# Binding a mixed hydrophobic and polar site on a Cellvibrio PilZ domain

The site on this PilZ domain-containing protein from Cellvibrio combines nonpolar side chains, on strands and an adjacent helix, with charged and hydrogen-bonding groups. A binder must cover the former without stranding the latter away from water. Here a 92-residue, two-helix minibinder is edited against it. All structures and binding outcomes are model predictions, and none comes from an assay.

Target sequence: MEHRCSERYPADIKILIYKYQLPVAIGRIKNGNRYGLFVESDLVGIKPLQQLGIEILAYRNSHKLHRYRYDAIVIHTNDGGFGMELDALDEEQAAQLMDLLHAAPVTPKESELYAMVANA

Starting binder: DEEDLENLEERVKELEKALKEEFKELKKSLKKFKEQVKEEVREIEDVSEEERERMLRAVEKYFKKQEKLLKKQQKEWSEFIDYLKAEVKEAK

The two are predicted to dock like this:
Amino acid sequence: MEHRCSERYPADIKILIYKYQLPVAIGRIKNGNRYGLFVESDLVGIKPLQQLGIEILAYRNSHKLHRYRYDAIVIHTNDGGFGMELDALDEEQAAQLMDLLHAAPVTPKESELYAMVANA
Amino acid sequence: DEEDLENLEERVKELEKALKEEFKELKKSLKKFKEQVKEEVREIEDVSEEERERMLRAVEKYFKKQEKLLKKQQKEWSEFIDYLKAEVKEAK
Repeated sequence: MEHRCSERYPADIKILIYKYQLPVAIGRIKNGNRYGLFVESDLVGIKPLQQLGIEILAYRNSHKLHRYRYDAIVIHTNDGGFGMELDALDEEQAAQLMDLLHAAPVTPKESELYAMVANA
Repeated sequence: DEEDLENLEERVKELEKALKEEFKELKKSLKKFKEQVKEEVREIEDVSEEERERMLRAVEKYFKKQEKLLKKQQKEWSEFIDYLKAEVKEAK
């Protein structure tokens, strides 16, 4: 269905960015699909082919924060962000990601950055 | 064969140097992010000073744990590099 996919869905999802399994920055998914994402972030020094982790933090209900972790490789960089290709997701993972992209989930507010990090 | 081993030895040294630079940059990134998180906690308006201090201590504890993990990874890679150096030296 999306085998020749350039189809991307708009998003605005706050994430944690990881290098070598260590949290190094905040970013925002601005669009994507099951194969790739574009992420806005102030993280500097990112180069093509670099492996990063991303983590979506979303509330399933009004009080329970859930974490969804994905590994990805940077494909290109531009002003303010980078495009990345997700590691091959199985069907359950891909459906989960697409649900998150479509649902516009409630993510932690800027004032909750402590909760994003301290509850990792 | 001897030339190949000398080339391999040099590539192991290059890998060691690249890894040292990579971990140096990773330490900088972690420290910068830690300070970003602490600054966000200091800017929260709806908390008492006691709550803010508790949050700052939790952030310090979290990042201290991350720094220990980074040091552990760095040690493991250093040991792997030492293993590679020993294998190349023994083959010569």

Each design is compared with the parent sequence, the best predicted binder up to that point. Edits always refer to the binder.

## Helix 1 and the target strands

Phe33→Lys + Ile44→Val, applied to the starting binder, yields a much looser predicted binder. In the parent, Phe33 of helix 1 lies against target Leu16, Pro23, Val24, Ala25, Ile26 and Val117, while loop residue Ile44 only grazes target Ser111. The variant has no reliable placement. A charge in place of the ring on this nonpolar patch is the likelier cause.

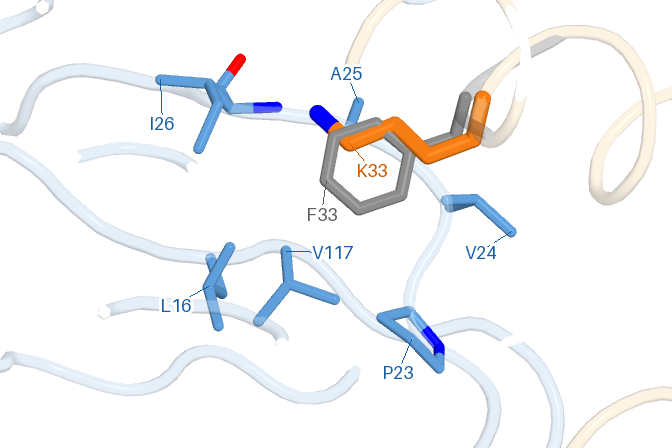
Phe33→Lys, laid onto the parent pose near target Leu16, Pro23 to Ile26 and Val117, with the old side chain gray, the new one orange and target residues blue. Throughout, dashed lines are the polar contacts of just the one model drawn; the text counts only contacts that most of the models share.

Variant Glu22→Asp + Leu69→Lys behaves as an improved binder in the model and becomes the parent sequence. Glu22 hardly reaches the target, whereas Asp22 forms a salt bridge with target Lys19 and hydrogen bonds to Tyr20 and Gln50. The shorter side chain apparently positions its carboxylate better. On helix 2, Lys69 also rests more fully on target Leu22, so either edit may contribute.

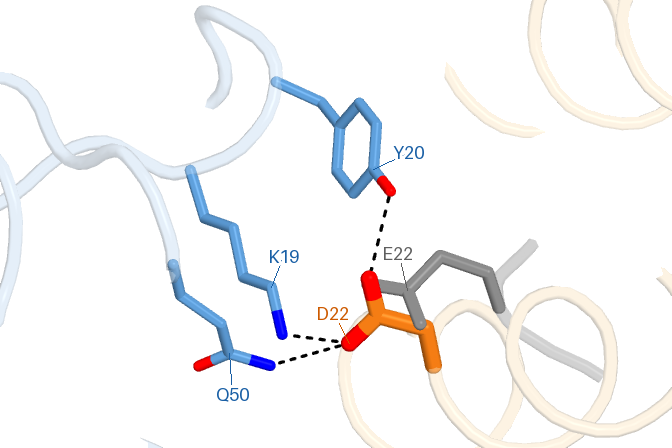
Glu22→Asp beside target Lys19, Tyr20 and Gln50.

Against the parent sequence, Leu26→Asp + Gln36→Arg + Trp77→Gln is predicted to leave a far poorer binder. No dependable complex emerges. Gln36 and Trp77 make only marginal contact in the parent, but Leu26 covers target Lys19, Tyr20 and Leu22. Aspartate there probably loses nonpolar contact and is costly to strip of water.

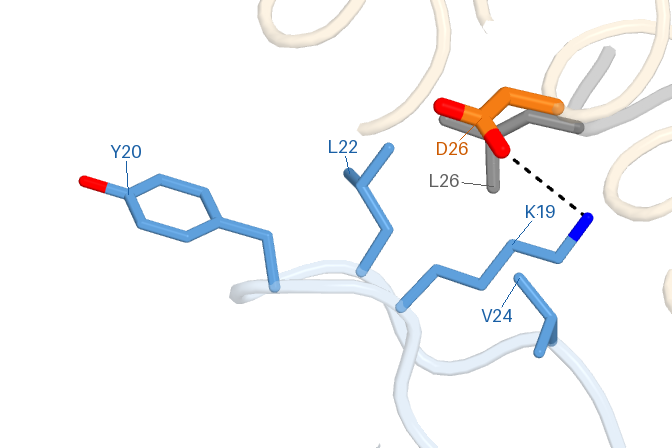
Leu26→Asp near target Lys19, Tyr20, Leu22 and Val24.

With Asp22→Asn + Phe33→His in place, the binder is expected to bind much worse. Its position on the target is uncertain. Asparagine cannot keep the salt bridge to target Lys19, and histidine offers the hydrophobic strand patch a smaller, more polar ring. Either loss could be responsible.

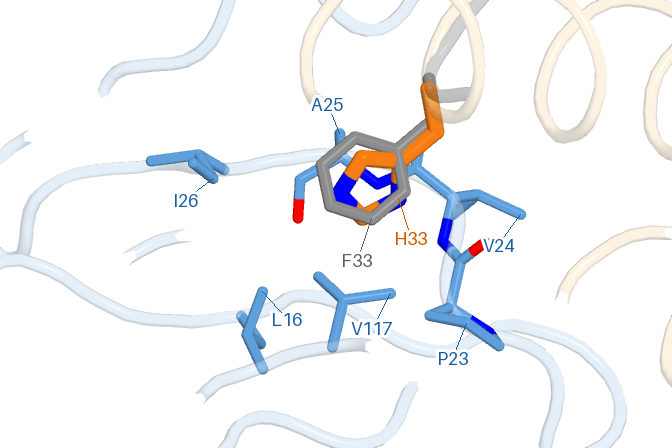
Phe33→His, laid onto the parent pose near target Leu16, Pro23 to Ile26 and Val117.

## The face of the target helix

Val37→Ala + Phe63→Val yields a far looser computed binder. In the parent, Val37 meets target Val117 from helix 1 and Phe63 brushes it from helix 2. The variant cannot be placed reliably. Shrinking both may leave Val117 uncovered or loosen the packing between the binder's helices.

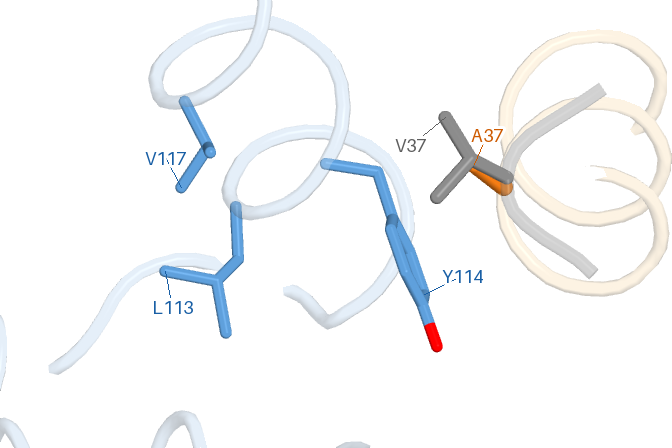
Val37→Ala near target Leu113, Tyr114 and Val117.

Variant Glu40→Met + Ala58→Asn is modelled as an improved binder and becomes the parent sequence. Glu40 holds a negative charge close to target Glu110. Methionine removes that repulsion, keeps contact with target Leu113 and reaches Ile26. This plausibly explains the gain, since Asn58 gives up the contact alanine makes with target Tyr114.

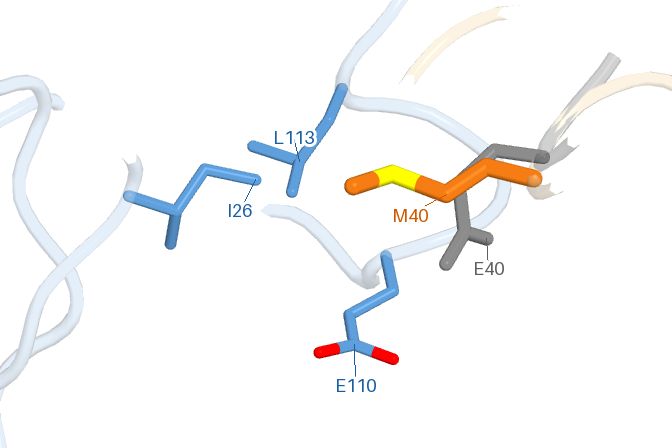
Glu40→Met beside target Ile26, Glu110 and Leu113.

Against the parent sequence, Leu19→Pro + Tyr62→Glu is predicted to leave a much poorer binder. The model finds no trustworthy arrangement. Tyr62 spans target Pro23, Val117, Ala118 and Ala120 and hydrogen-bonds to the Val117 backbone, a role ill suited to a carboxylate. Leu19 only skims target Tyr20, but proline there may disrupt helix 1.

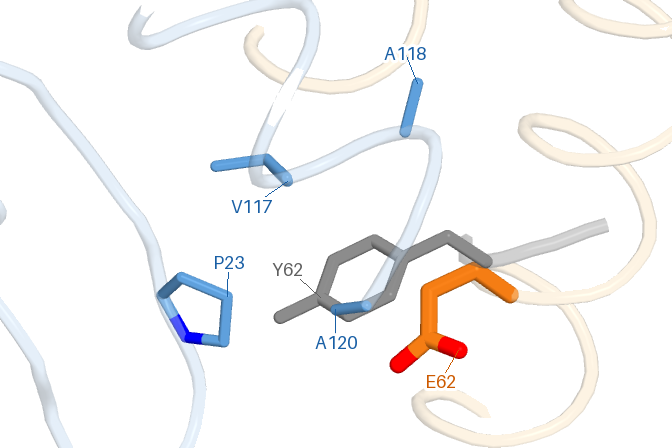
Tyr62→Glu near target Pro23, Val117, Ala118 and Ala120.

## The rim around target Tyr20 and Leu22

With Asp1→Asn + Glu25→Asp + Gln36→Val + Leu70→Ala in place, the binder is expected to bind better, and this design becomes the parent sequence. Ala70 largely withdraws from target Leu22, which binder Leu30 now contacts and Leu26 leaves. Asp25 just reaches target Lys19 and Gly45, while Asn1 and Val36 make no lasting contact. Binder Val37 and Ile44 lose target Tyr114. These shifts do not clearly explain the gain.

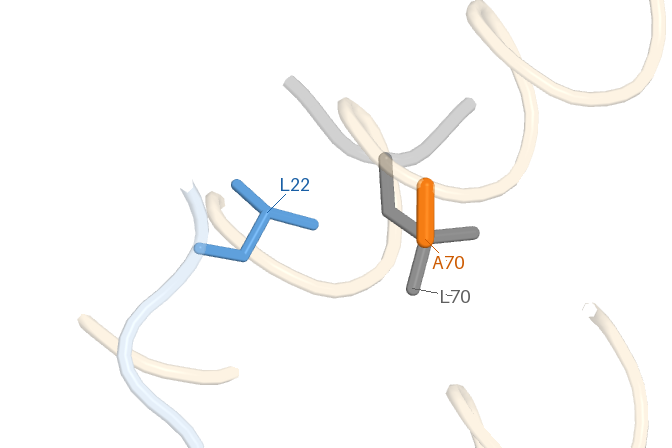
Leu70→Ala beside target Leu22.

Lys61→Glu + Trp77→His yields a predicted binder about equivalent to the parent sequence, which is retained. Position 61 stays clear of the target with either charge. His77 sits more closely against target Tyr20 than tryptophan does, with no evident net benefit.

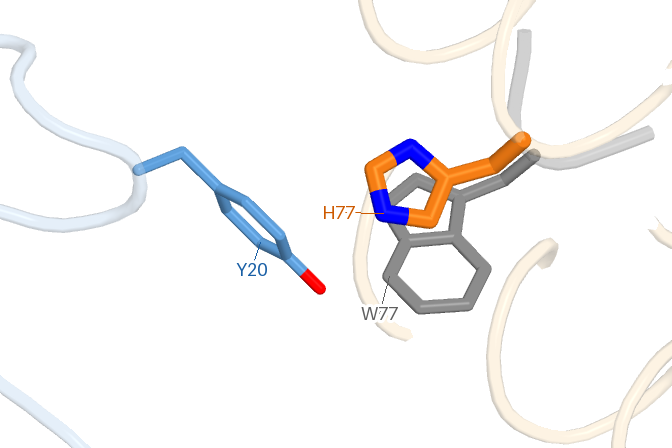
Trp77→His beside target Tyr20.

## Target Tyr114, Val117 and the neighboring strand

Variant Val41→Asp + Tyr62→Trp behaves as a severely compromised binder in the model. Asp41 abandons target Tyr114, whose ring is a natural partner for valine. Trp62 keeps the hydrogen bond to the target Val117 backbone but loses Pro23. Binder Phe33 also leaves target Ile26, and Met40 leaves Leu113, suggesting a wider shift that either edit could cause.

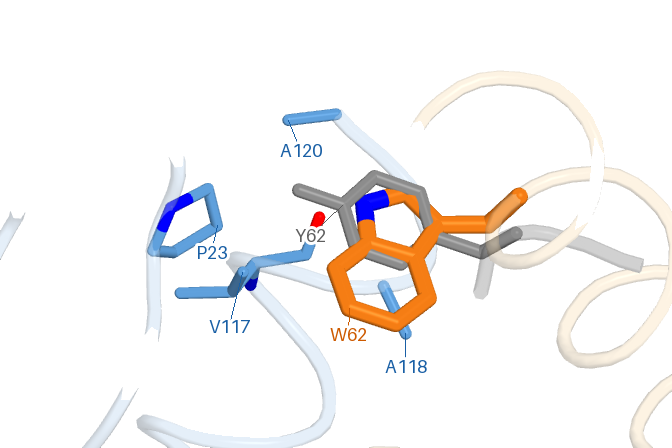
Tyr62→Trp near target Pro23, Val117, Ala118 and Ala120.

Against the parent sequence, Phe23→Tyr + Ser29→Lys + Val59→Leu + Lys69→Pro is predicted to leave a far poorer binder. The parent residues contact target Tyr20, Val24, Tyr114 and Leu22, respectively, and the variant has no credible bound structure. Proline may break helix 2, and lysine may be too long for the space beside target Val24, but the effects cannot be separated.

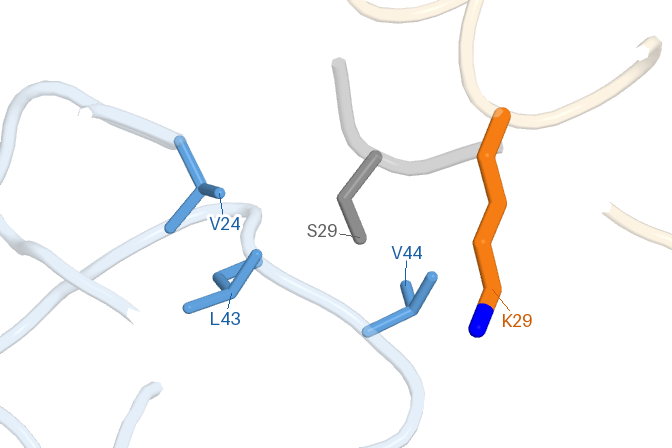
Ser29→Lys, laid onto the parent pose near target Val24, Leu43 and Val44.

With Val41→Phe + Phe63→Arg in place, the binder is expected to bind much worse. Phe41 contacts target Ala115 instead of Tyr114, and Arg63 loses target Val117. Binder Phe33 and Met40 shift to target Tyr114, releasing Ile26 and Leu113. Extra bulk at 41 or charge at 63 may push the helices out of register with the site.

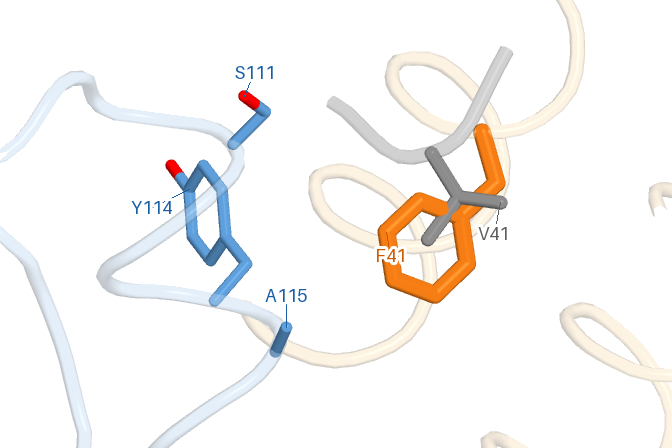
Val41→Phe near target Ser111, Tyr114 and Ala115.

## The flanks of both binder helices

Phe23→Leu + Glu43→Asn yields a computed binder roughly equivalent to the parent sequence, so neither edit is kept. Leucine maintains contact with target Tyr20, suggesting that position 23 need not be aromatic. Asn43 removes a negative charge near target Glu110, but binder Gln73 loses its hydrogen bond to the target Tyr20 backbone, and the changes may cancel.

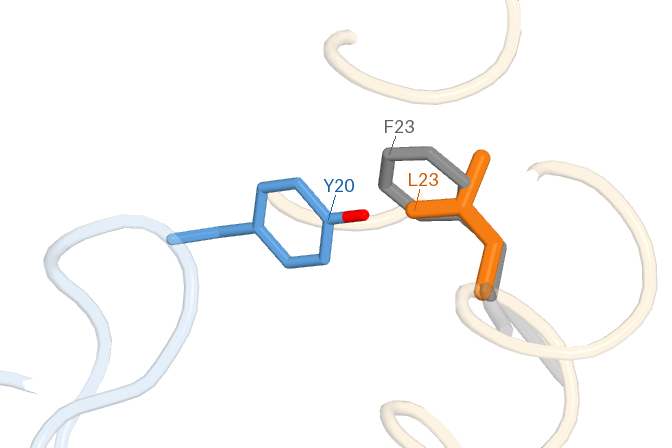
Phe23→Leu beside target Tyr20.

Variant Phe23→Met + Gln66→Tyr + Glu76→Ile is modelled as an improved binder and becomes the parent sequence. Gln66 only grazes target Leu22 and Pro23, whereas Tyr66 lies against both and hydrogen-bonds to the target Val117 backbone, taking over contacts from binder Tyr62. A ring tipped with a hydroxyl seems well matched to this spot and is the likeliest contributor. Met23 keeps contact with target Tyr20, binder Trp77 gains a hydrogen bond to it, and Ile76 stays off the interface.

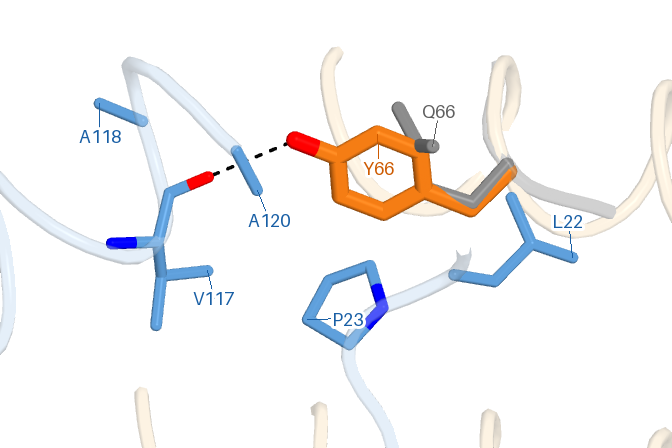
Gln66→Tyr near target Leu22, Pro23, Val117, Ala118 and Ala120.

Against the parent sequence, Asn1→Gly + Lys32→Arg + Met55→Ile + Glu90→Ala is predicted to leave binding essentially unchanged, and the parent is retained. Arg32 trades lysine's salt bridge with target Asp42 for a hydrogen bond to that residue's backbone. Ile55 covers target Tyr114 as methionine does. Positions 1 and 90 make no persistent target contact.

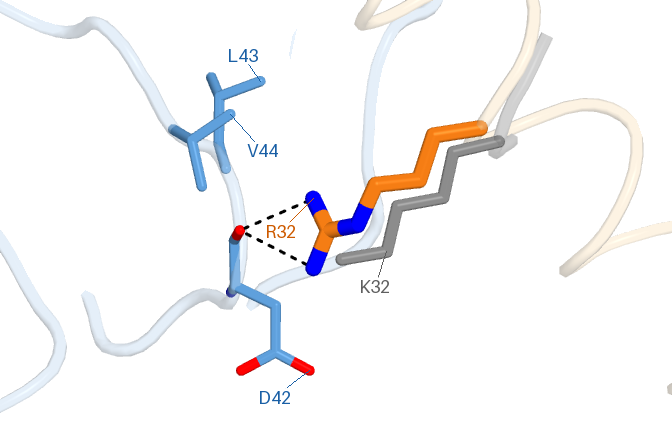
Lys32→Arg near target Asp42, Leu43 and Val44.

With Met55→Phe + Tyr66→Trp in place, the binder is expected to bind far worse. Phe55 scarcely reaches target Tyr114. Trp66 still covers target Leu22 and Pro23 and touches Val117, but the backbone hydrogen bond is gone. Binder Phe63 also loses target Val117, and Trp77 its hydrogen bond to target Tyr20. One or both larger side chains probably fit poorly.

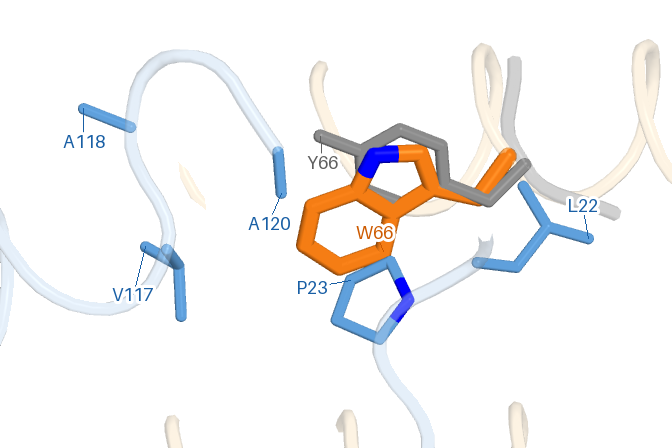
Tyr66→Trp near target Leu22, Pro23, Val117, Ala118 and Ala120.

## What the target asks of a binder

The best design is the Phe23→Met + Gln66→Tyr + Glu76→Ile variant, which inherits Glu22→Asp + Leu69→Lys, Glu40→Met + Ala58→Asn and Asp1→Asn + Glu25→Asp + Gln36→Val + Leu70→Ala. It is predicted to bind far better than the starting binder, with a confidently modelled interface.

Best sequence: NEEDLENLEERVKELEKALKEDMKDLKKSLKKFKEVVKEMVREIEDVSEEERERMLRNVEKYFKKYEKKAKKQQKIWSEFIDYLKAEVKEAK

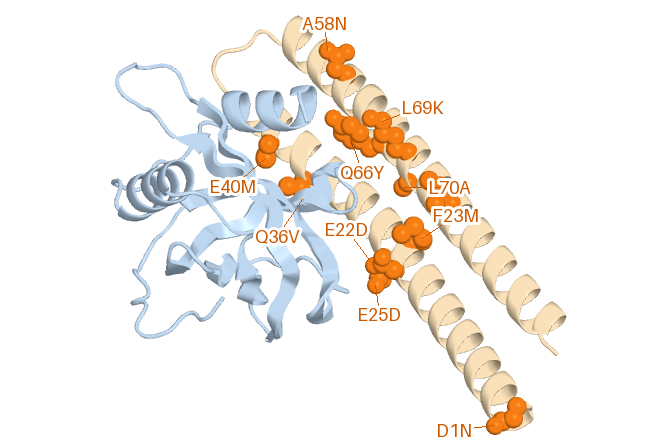
The whole complex, with the target pale blue, the binder pale orange and side chains that differ from the start as orange spheres.

Because every design combines edits, preferences at single positions are inferences. The predictions favor a hydrophobic center, with binder Phe33 on the target strands, Leu26 and Leu30 near target Leu22, and Val37 and Phe63 on target Val117. Target Tyr114 appears to suit aliphatic partners: valine at binder positions 41 and 59, and methionine or isoleucine at 55. Position 40 favors methionine over an acid beside target Glu110.

Around this center, the predictions favor binder Asp22 facing target Lys19, Tyr20 and Gln50, and Tyr66 bridging target Pro23 and the Val117 backbone, with Tyr62 alongside. Position 23 accepts phenylalanine, leucine or methionine against target Tyr20, and position 32 accepts lysine or arginine at target Asp42.

The predictions argue against charge at binder positions 26, 33, 41, 62 and 63, a polar ring at 33, and shrinking 37 and 63 together. They also disfavor phenylalanine at 41 or 55, tryptophan at 62 or 66, and proline within either helix.